Mutating a minibinder against an S4 domain protein

An arginine, next to a lysine in a loop, marks this site on the RNA-binding S4 domain-containing protein of Brockia lithotrophica. Nearby lie a largely nonpolar helix face and a strand tyrosine. The binder is a helical, 92-residue minibinder. All structures and effects on binding here come from computation, not experiment.

Target sequence: MRLDKYLKEARVVKRRTVAKILCDAGKVRVDGRVAKAGLVLRGGEKVEVEYAGKRIRLLVGPPGGPPYLSREEERISPGEFGSHAGKGESLFAFGEEDTSSPF

Starting binder: SEEEELEESMNDDEKLQYAMVMSDILMDEVRRMAKGKFSKKFIRKPMKRYRKNRRRARKVKKPGKMKLYREFKKTNREFRKLLRLIKKKMKQ

Predicted starting complex, target first:
Amino acid sequence: MRLDKYLKEARVVKRRTVAKILCDAGKVRVDGRVAKAGLVLRGGEKVEVEYAGKRIRLLVGPPGGPPYLSREEERISPGEFGSHAGKGESLFAFGEEDTSSPF
Amino acid sequence: SEEEELEESMNDDEKLQYAMVMSDILMDEVRRMAKGKFSKKFIRKPMKRYRKNRRRARKVKKPGKMKLYREFKKTNREFRKLLRLIKKKMKQ
């Protein structure tokens, strides 16, 4: 199943187009690596999505089974946001590391 | 107009989610590209509005979703203007 379709079926996003936007922006990781919207999921992967001040972690379910075996959601502080695309220093320029994010 | 057509096909919940996702992406880009080149005061007001919009999104009820969607869109337009200004300065 394509990652963009999966994110809609798992109800992370309401539209596949929004899933693609998140992937293109580096907001979606699969097994620790930034993933493209067209990545084919087989089941058992760890999907992580960051948007709207939260992080969603999914364990992808097997084919023909539930969309996920586990789902965790947490609110993220501004300091955690924006470091996942390998740009760990890009937000430091706005002052203190924790205050360098918009929150 | 492609973005306008997409948004026209969306219901209120979809519109709000779309605008919130765009707000996060644009905010991150503004902060990254302005790093070390712009005073924090230059981006302070749009960032304040973004934080306010995010707080309201946590508690928004159905009647308020379209008002909040419009606030996110306003903030997104401001971030896009900032990005254009930042890119122009980087070319000079």

Each mutant is compared with the working design, the best so far. Mutations are always in the binder.

1. Q: What is the effect of isoleucine in place of Tyr50, a third-helix residue with no lasting target contact? A: The modelled interface improves, and this becomes the working design. Ile50 makes no lasting contact either, but the binder moves and its Asp24 gains a salt bridge to target Lys27. Any benefit is probably indirect.

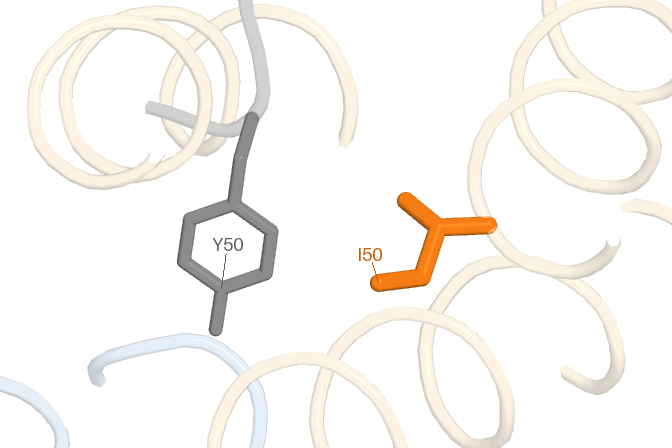
Isoleucine in place of Tyr50, old binder overlaid on the new pose, with the old side chain gray, the new orange, and no target residue (blue in other close-ups) near enough to draw. Here and below, any dashes link polar atoms that lie close in one sampled model; only those that persist from model to model count as bonds in the text.

2. Q: First-helix Ser9 hydrogen-bonds to target Arg15. Second-helix Gln17 hydrogen-bonds to target Tyr51 and the backbone of Val12 and Lys14. What follows from glycine in place of Ser9 and glutamate in place of Gln17? A: Predicted binding is greatly reduced. Gly9 bonds to Arg15 through its backbone, while Glu17 keeps the Lys14 bond but loses those to Val12 and Tyr51. Lost bonds or a glycine-loosened helix could be responsible.

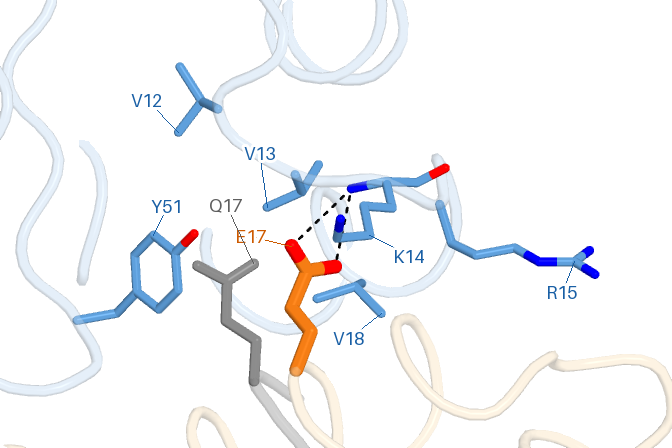
Glutamate in place of Gln17, with target Val12, Lys14 and Tyr51.

3. Q: Second-helix Asp24 pairs with target Lys27, rests against Tyr51 and Ala52, and hydrogen-bonds to the Ala52 backbone. How does serine in place of Asp24 fare? A: It is predicted to be about neutral and is not kept. Ser24 retains everything but the salt bridge, suggesting that the charge is dispensable.

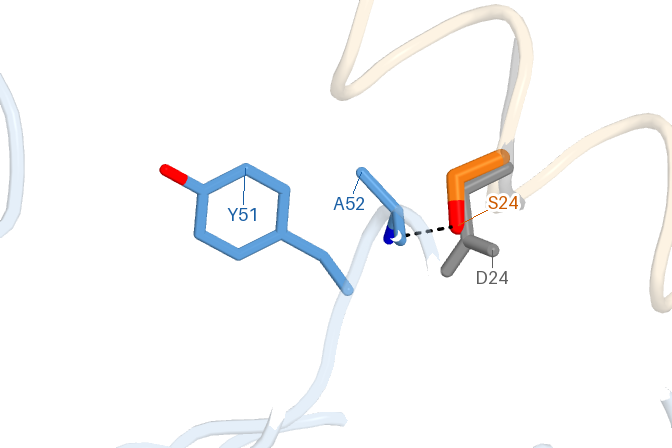
Serine in place of Asp24, with target Tyr51 and Ala52.

4. Q: First-helix Leu6 grazes target Arg15 and Thr17, and fourth-helix Thr75 touches target Ala52. What comes of glutamate in place of Leu6 with valine in place of Thr75? A: The mutant is inferior by the score. Glu6 gains a salt bridge to Arg15 and a hydrogen bond to Thr17, and Val75 still touches Ala52. These contacts do not explain the loss, although exposed polar bonds often yield little because they compete with water.

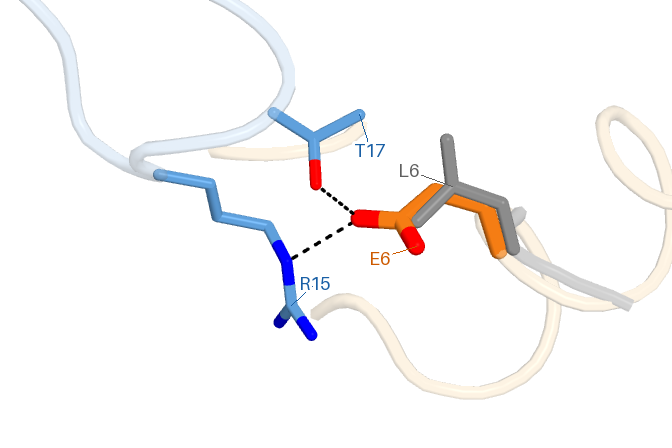
Glutamate in place of Leu6, with target Arg15 and Thr17.

5. Q: Second-helix Asp28 forms a salt bridge with target Lys27, while fourth-helix Arg77 has no stable contact. What happens with alanine in place of Asp28 and tyrosine in place of Arg77? A: The modelled interface deteriorates sharply, and the binder cannot be placed reliably. Losing the charge pair is a plausible cause, but Tyr77 may contribute.

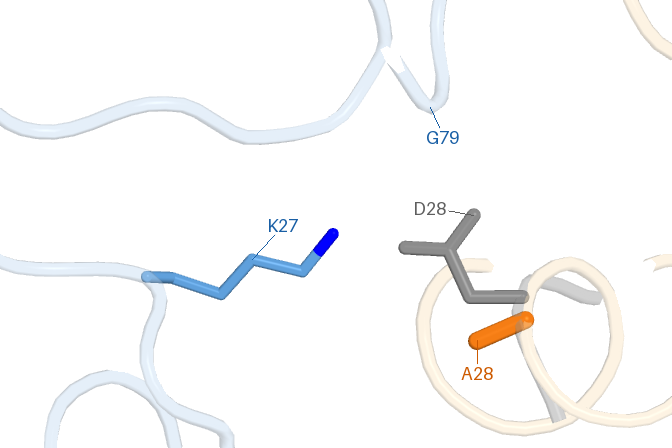
Alanine in place of Asp28, overlaid on the earlier pose, with target Lys27 and Gly79.

6. Q: Second-helix Asp13 lies against target Lys14, and fourth-helix Leu83 has no regular target partner. How does asparagine in place of Asp13 perform with tyrosine in place of Leu83? A: The pair is predicted to be strongly deleterious. The binder docks differently, with Asn13 just brushing target Thr99 and Tyr83 making no lasting contact. The acid may have suited the basic loop, or tyrosine may disturb the binder's fold.

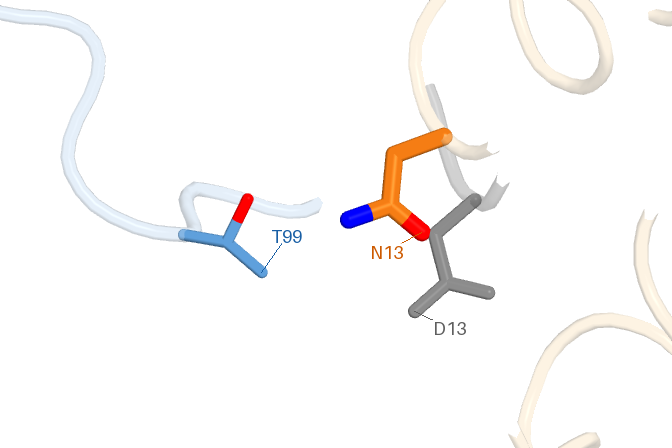
Asparagine in place of Asp13, with target Thr99.

7. Q: Gln17 touches target Val13 and hydrogen-bonds to Val12, Lys14 and Tyr51. What does leucine in place of Gln17 do? A: Predicted binding is much reduced. The binder adopts another orientation, where Leu17 meets only Tyr51. Leucine's side chain cannot hydrogen-bond, so this single mutation suggests that the loop backbone needs a polar partner.

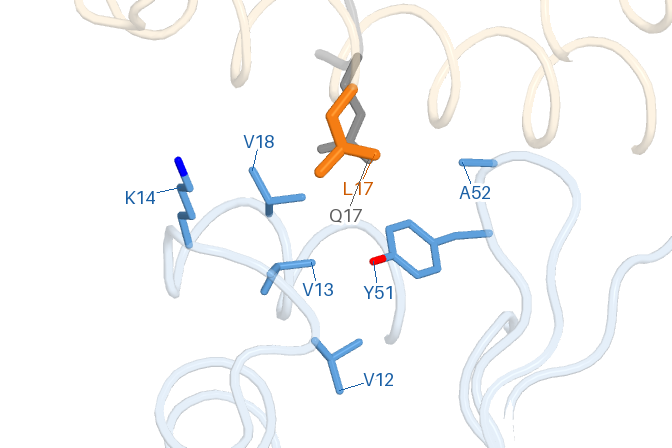
Leucine in place of Gln17, with target Val12, Val13, Lys14 and Tyr51.

8. Q: Gln17 bonds to the target loop and Tyr51, Asp24 to target Lys27 and Ala52, and Ile50 has no lasting contact. What results from glutamate in place of Gln17, serine in place of Asp24 and tyrosine in place of Ile50? A: The mutant is superior by the score and becomes the working design, undoing the first mutation. Glu17 holds the Lys14 backbone, Ser24 holds that of Ala52, and Tyr50 skims Ala52 and Gly53. Binder Leu6, Glu14 and Arg54 regain contacts. No mutation can be credited alone, but glutamate is evidently tolerated here, which casts suspicion on Gly9 in mutant 2.

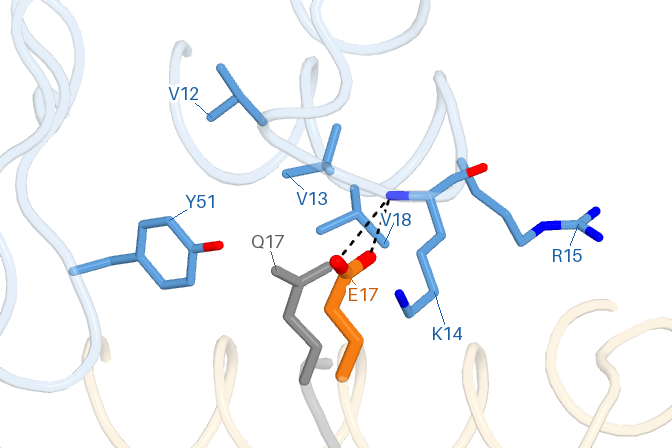
Glutamate in place of Gln17, with target Val13, Lys14 and Arg15.

9. Q: Second-helix Tyr18 lies on target Val18 and Ile21, whereas Met33 in that helix and fourth-helix Ile86 lack stable contacts. What of phenylalanine in place of Tyr18, leucine in place of Met33 and methionine in place of Ile86? A: The modelled interface deteriorates greatly. The binder sits differently, with Phe18 only glancing off its partners and the other two still unengaged. The missing hydroxyl or altered packing within the binder might be the cause.

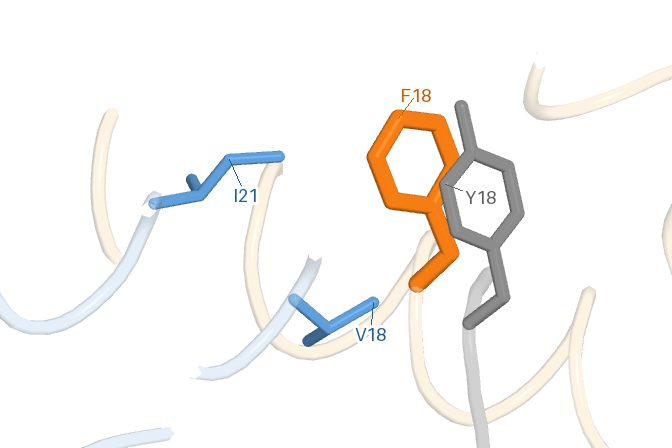
Phenylalanine in place of Tyr18, with target Val18 and Ile21.

10. Q: Neither Met27 nor Glu29, both in the second helix, consistently touches the target. What is the effect of alanine in place of Met27 and lysine in place of Glu29? A: Predicted binding is improved, and both mutations enter the working design. Neither new residue makes a lasting contact, but a shift brings binder Ser24 against target Tyr51. The gain seems indirect, and the contacts do not reveal its source.

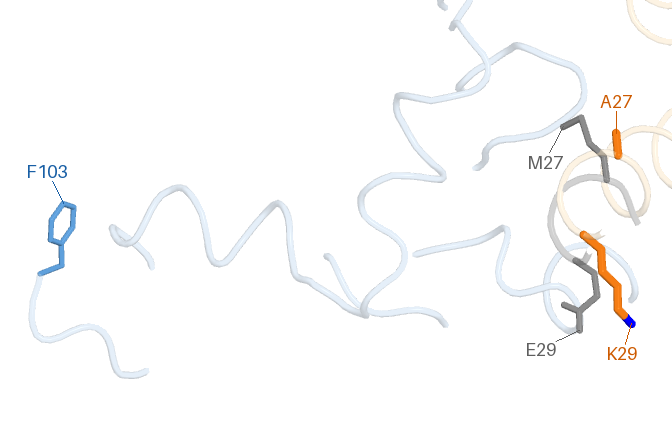
Alanine in place of Met27 and lysine in place of Glu29, with target Phe103.

11. Q: Asp13 rests against target Lys14. How does glutamate in place of Asp13 compare? A: Predicted binding is essentially unchanged, and the working design stands. Glu13 makes the same contact, so either acid appears to suit this lysine.

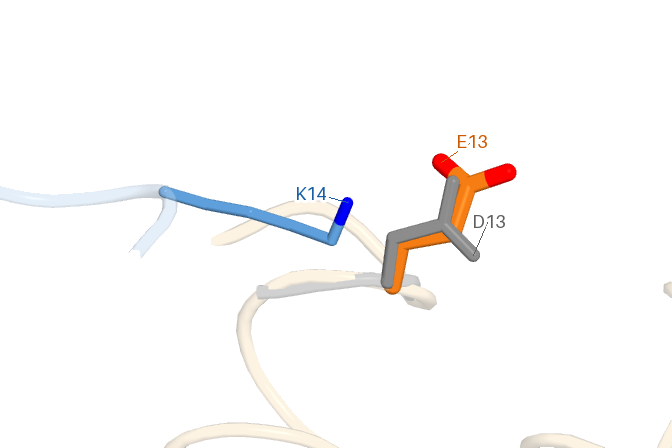
Glutamate in place of Asp13, with target Lys14.

12. Q: Met10, in the binder's first loop, contacts target Arg15, and Tyr18 covers target Val18 and Ile21. What follows from glutamine in place of Met10 and phenylalanine in place of Tyr18? A: The pair is predicted to be deleterious. Phe18 keeps its contacts, but Gln10 scarcely reaches Arg15, and binder Ser9 loses its hydrogen bond to that arginine. A looser hold on Arg15 is a likely reason, although Phe18 is not cleared.

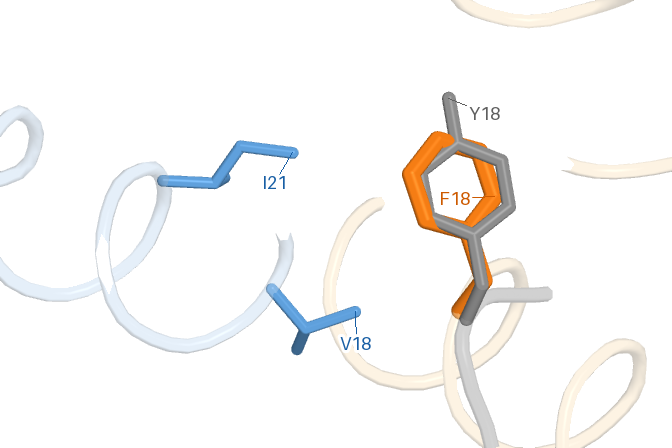
Phenylalanine in place of Tyr18, with target Val18 and Ile21.

13. Q: Leu6 now sits against target Thr17. What does alanine in place of Leu6 do? A: This mutant is far inferior by the score. Ala6 hardly reaches Thr17 or Arg15, and as the binder moves, its Tyr18 leaves target Val18 and its Arg54 leaves target Ala52. Leucine's nonpolar bulk probably steadies the whole arrangement.

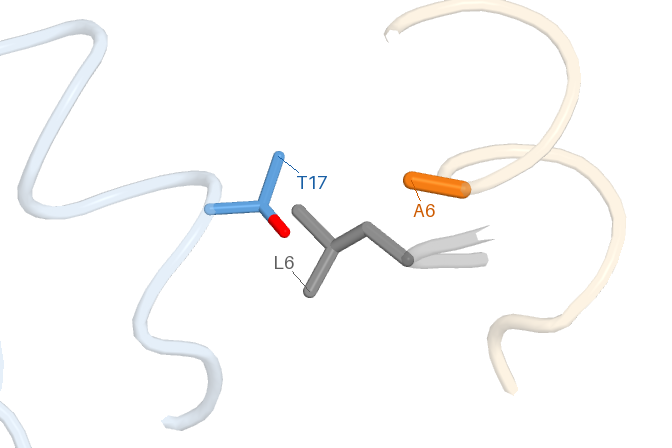
Alanine in place of Leu6, with target Thr17.

14. Q: Ser24 nestles against target Tyr51 and bonds to the Ala52 backbone, while third-helix Arg54 touches target Ala52 and Gly53. What happens with histidine in place of Ser24 and asparagine in place of Arg54? A: Predicted binding is sharply reduced. His24 meets target Phe81 instead, and Asn54 has no lasting partner. The ring may be too large, or asparagine too short, to preserve the fit around Ala52.

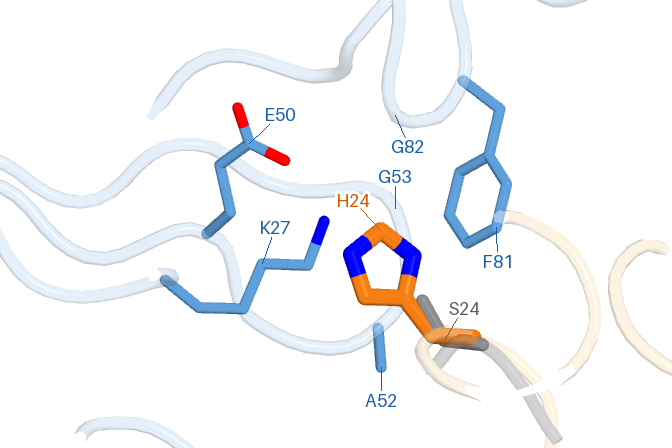
Histidine in place of Ser24, with target Lys27, Ala52 and Phe81.

15. Q: Met10 touches target Arg15, Glu17 bonds to the target's Lys14 backbone, and third-helix Arg58 lies against the like-charged target Arg75. How does a mutant fare with glycine in place of Met10, tryptophan in place of Glu17 and valine in place of Arg58? A: The modelled interface deteriorates severely, and no dependable complex emerges. Tryptophan may crowd the loop and glycine removes a side chain from beside Arg15, but the effects cannot be separated.

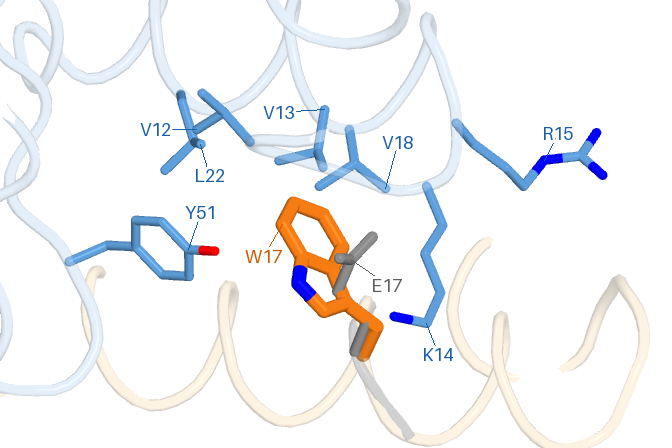
Tryptophan in place of Glu17, overlaid on the earlier pose, with target Val13, Lys14 and Tyr51.

16. Q: Tyr50 lightly brushes target Ala52 and Gly53. What comes of phenylalanine in place of Tyr50? A: Predicted binding is reduced. Phe50 makes no lasting contact, and binder Ser24 parts from target Tyr51. The hydroxyl may help seat this design, but isoleucine outdid tyrosine in mutant 1, so the preference seems to depend on context.

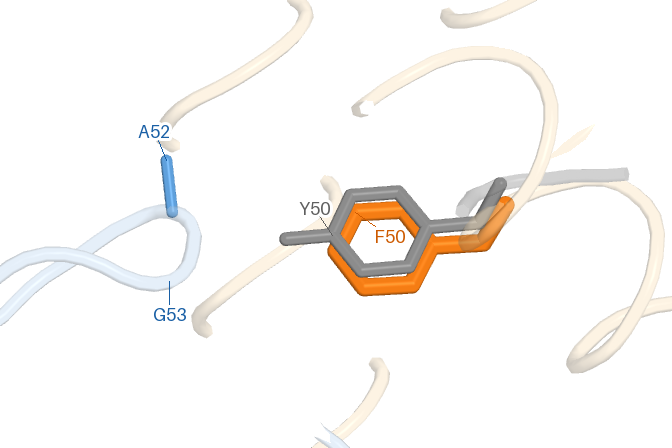
Phenylalanine in place of Tyr50, with target Ala52 and Gly53.

17. Q: Second-helix Glu14 forms a salt bridge with target Arg15, Ser24 bonds to target Ala52, and Arg58 adjoins target Arg75. What results from histidine in place of Glu14, phenylalanine in place of Ser24 and tryptophan in place of Arg58? A: The combination is predicted to be highly deleterious. His14 bonds to target Thr17 but lacks the salt bridge, Phe24 spreads from target Leu22 to Ala52 without the backbone bond, and Trp58 meets target Ala93 and Pro102. Binder Leu6 and Ser9 lose their holds. The added bulk apparently cannot replace the specific contacts.

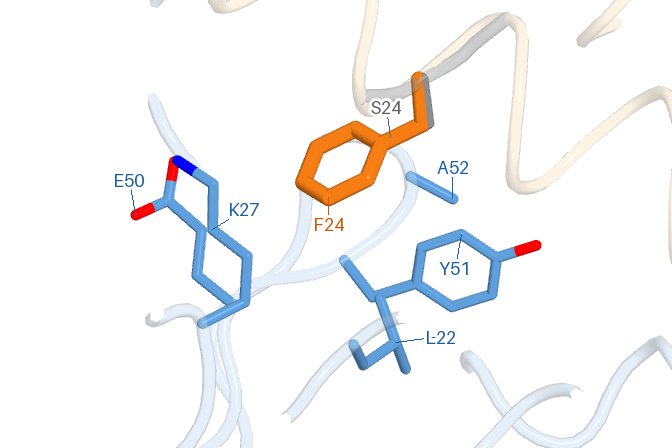
Phenylalanine in place of Ser24, with target Leu22, Lys27, Tyr51 and Ala52.

The best design overall is mutant 10, which differs from the start by Glu17, Ser24, Ala27 and Lys29. Its predicted binding is greatly improved over the start, and its interface is modelled with confidence.

Final binder: SEEEELEESMNDDEKLEYAMVMSSILADKVRRMAKGKFSKKFIRKPMKRYRKNRRRARKVKKPGKMKLYREFKKTNREFRKLLRLIKKKMKQ

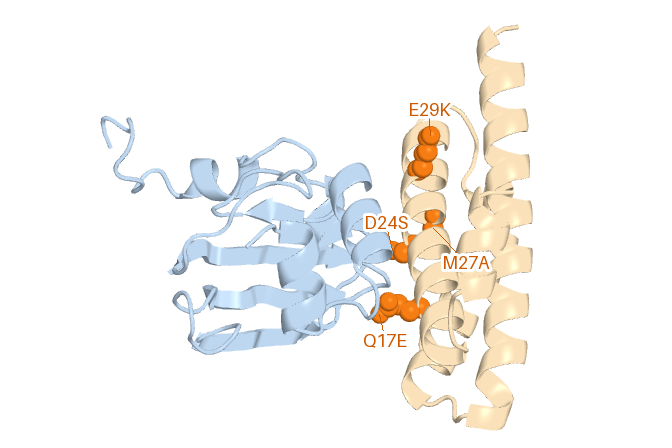
The whole final complex, target pale blue and binder pale orange, with side chains that differ from the start as orange spheres.

For this target, the predictions favor a binder that grips the basic loop with Ser9, Met10, an acid at 13 and Glu14, and offers the loop backbone glutamate or glutamine at 17. Leu6 should cover target Thr17. Binder Tyr18, Val21, Met22 and Ile25 supply the nonpolar surface for the target's Val18 to Ala25 helix face, though only Tyr18 was varied. Position 24 suits a small hydrogen-bonding residue beside target Ala52, with binder Arg54 nearby and Asp28 paired with target Lys27. The predictions argue against alanine at 6, leucine at 17 and, in the final setting, phenylalanine at 50. Less certainly, since they come with other mutations, they also disfavor glycine at 9 or 10, bulky rings at 17 or 24, and removing the acids at 13, 14 or 28.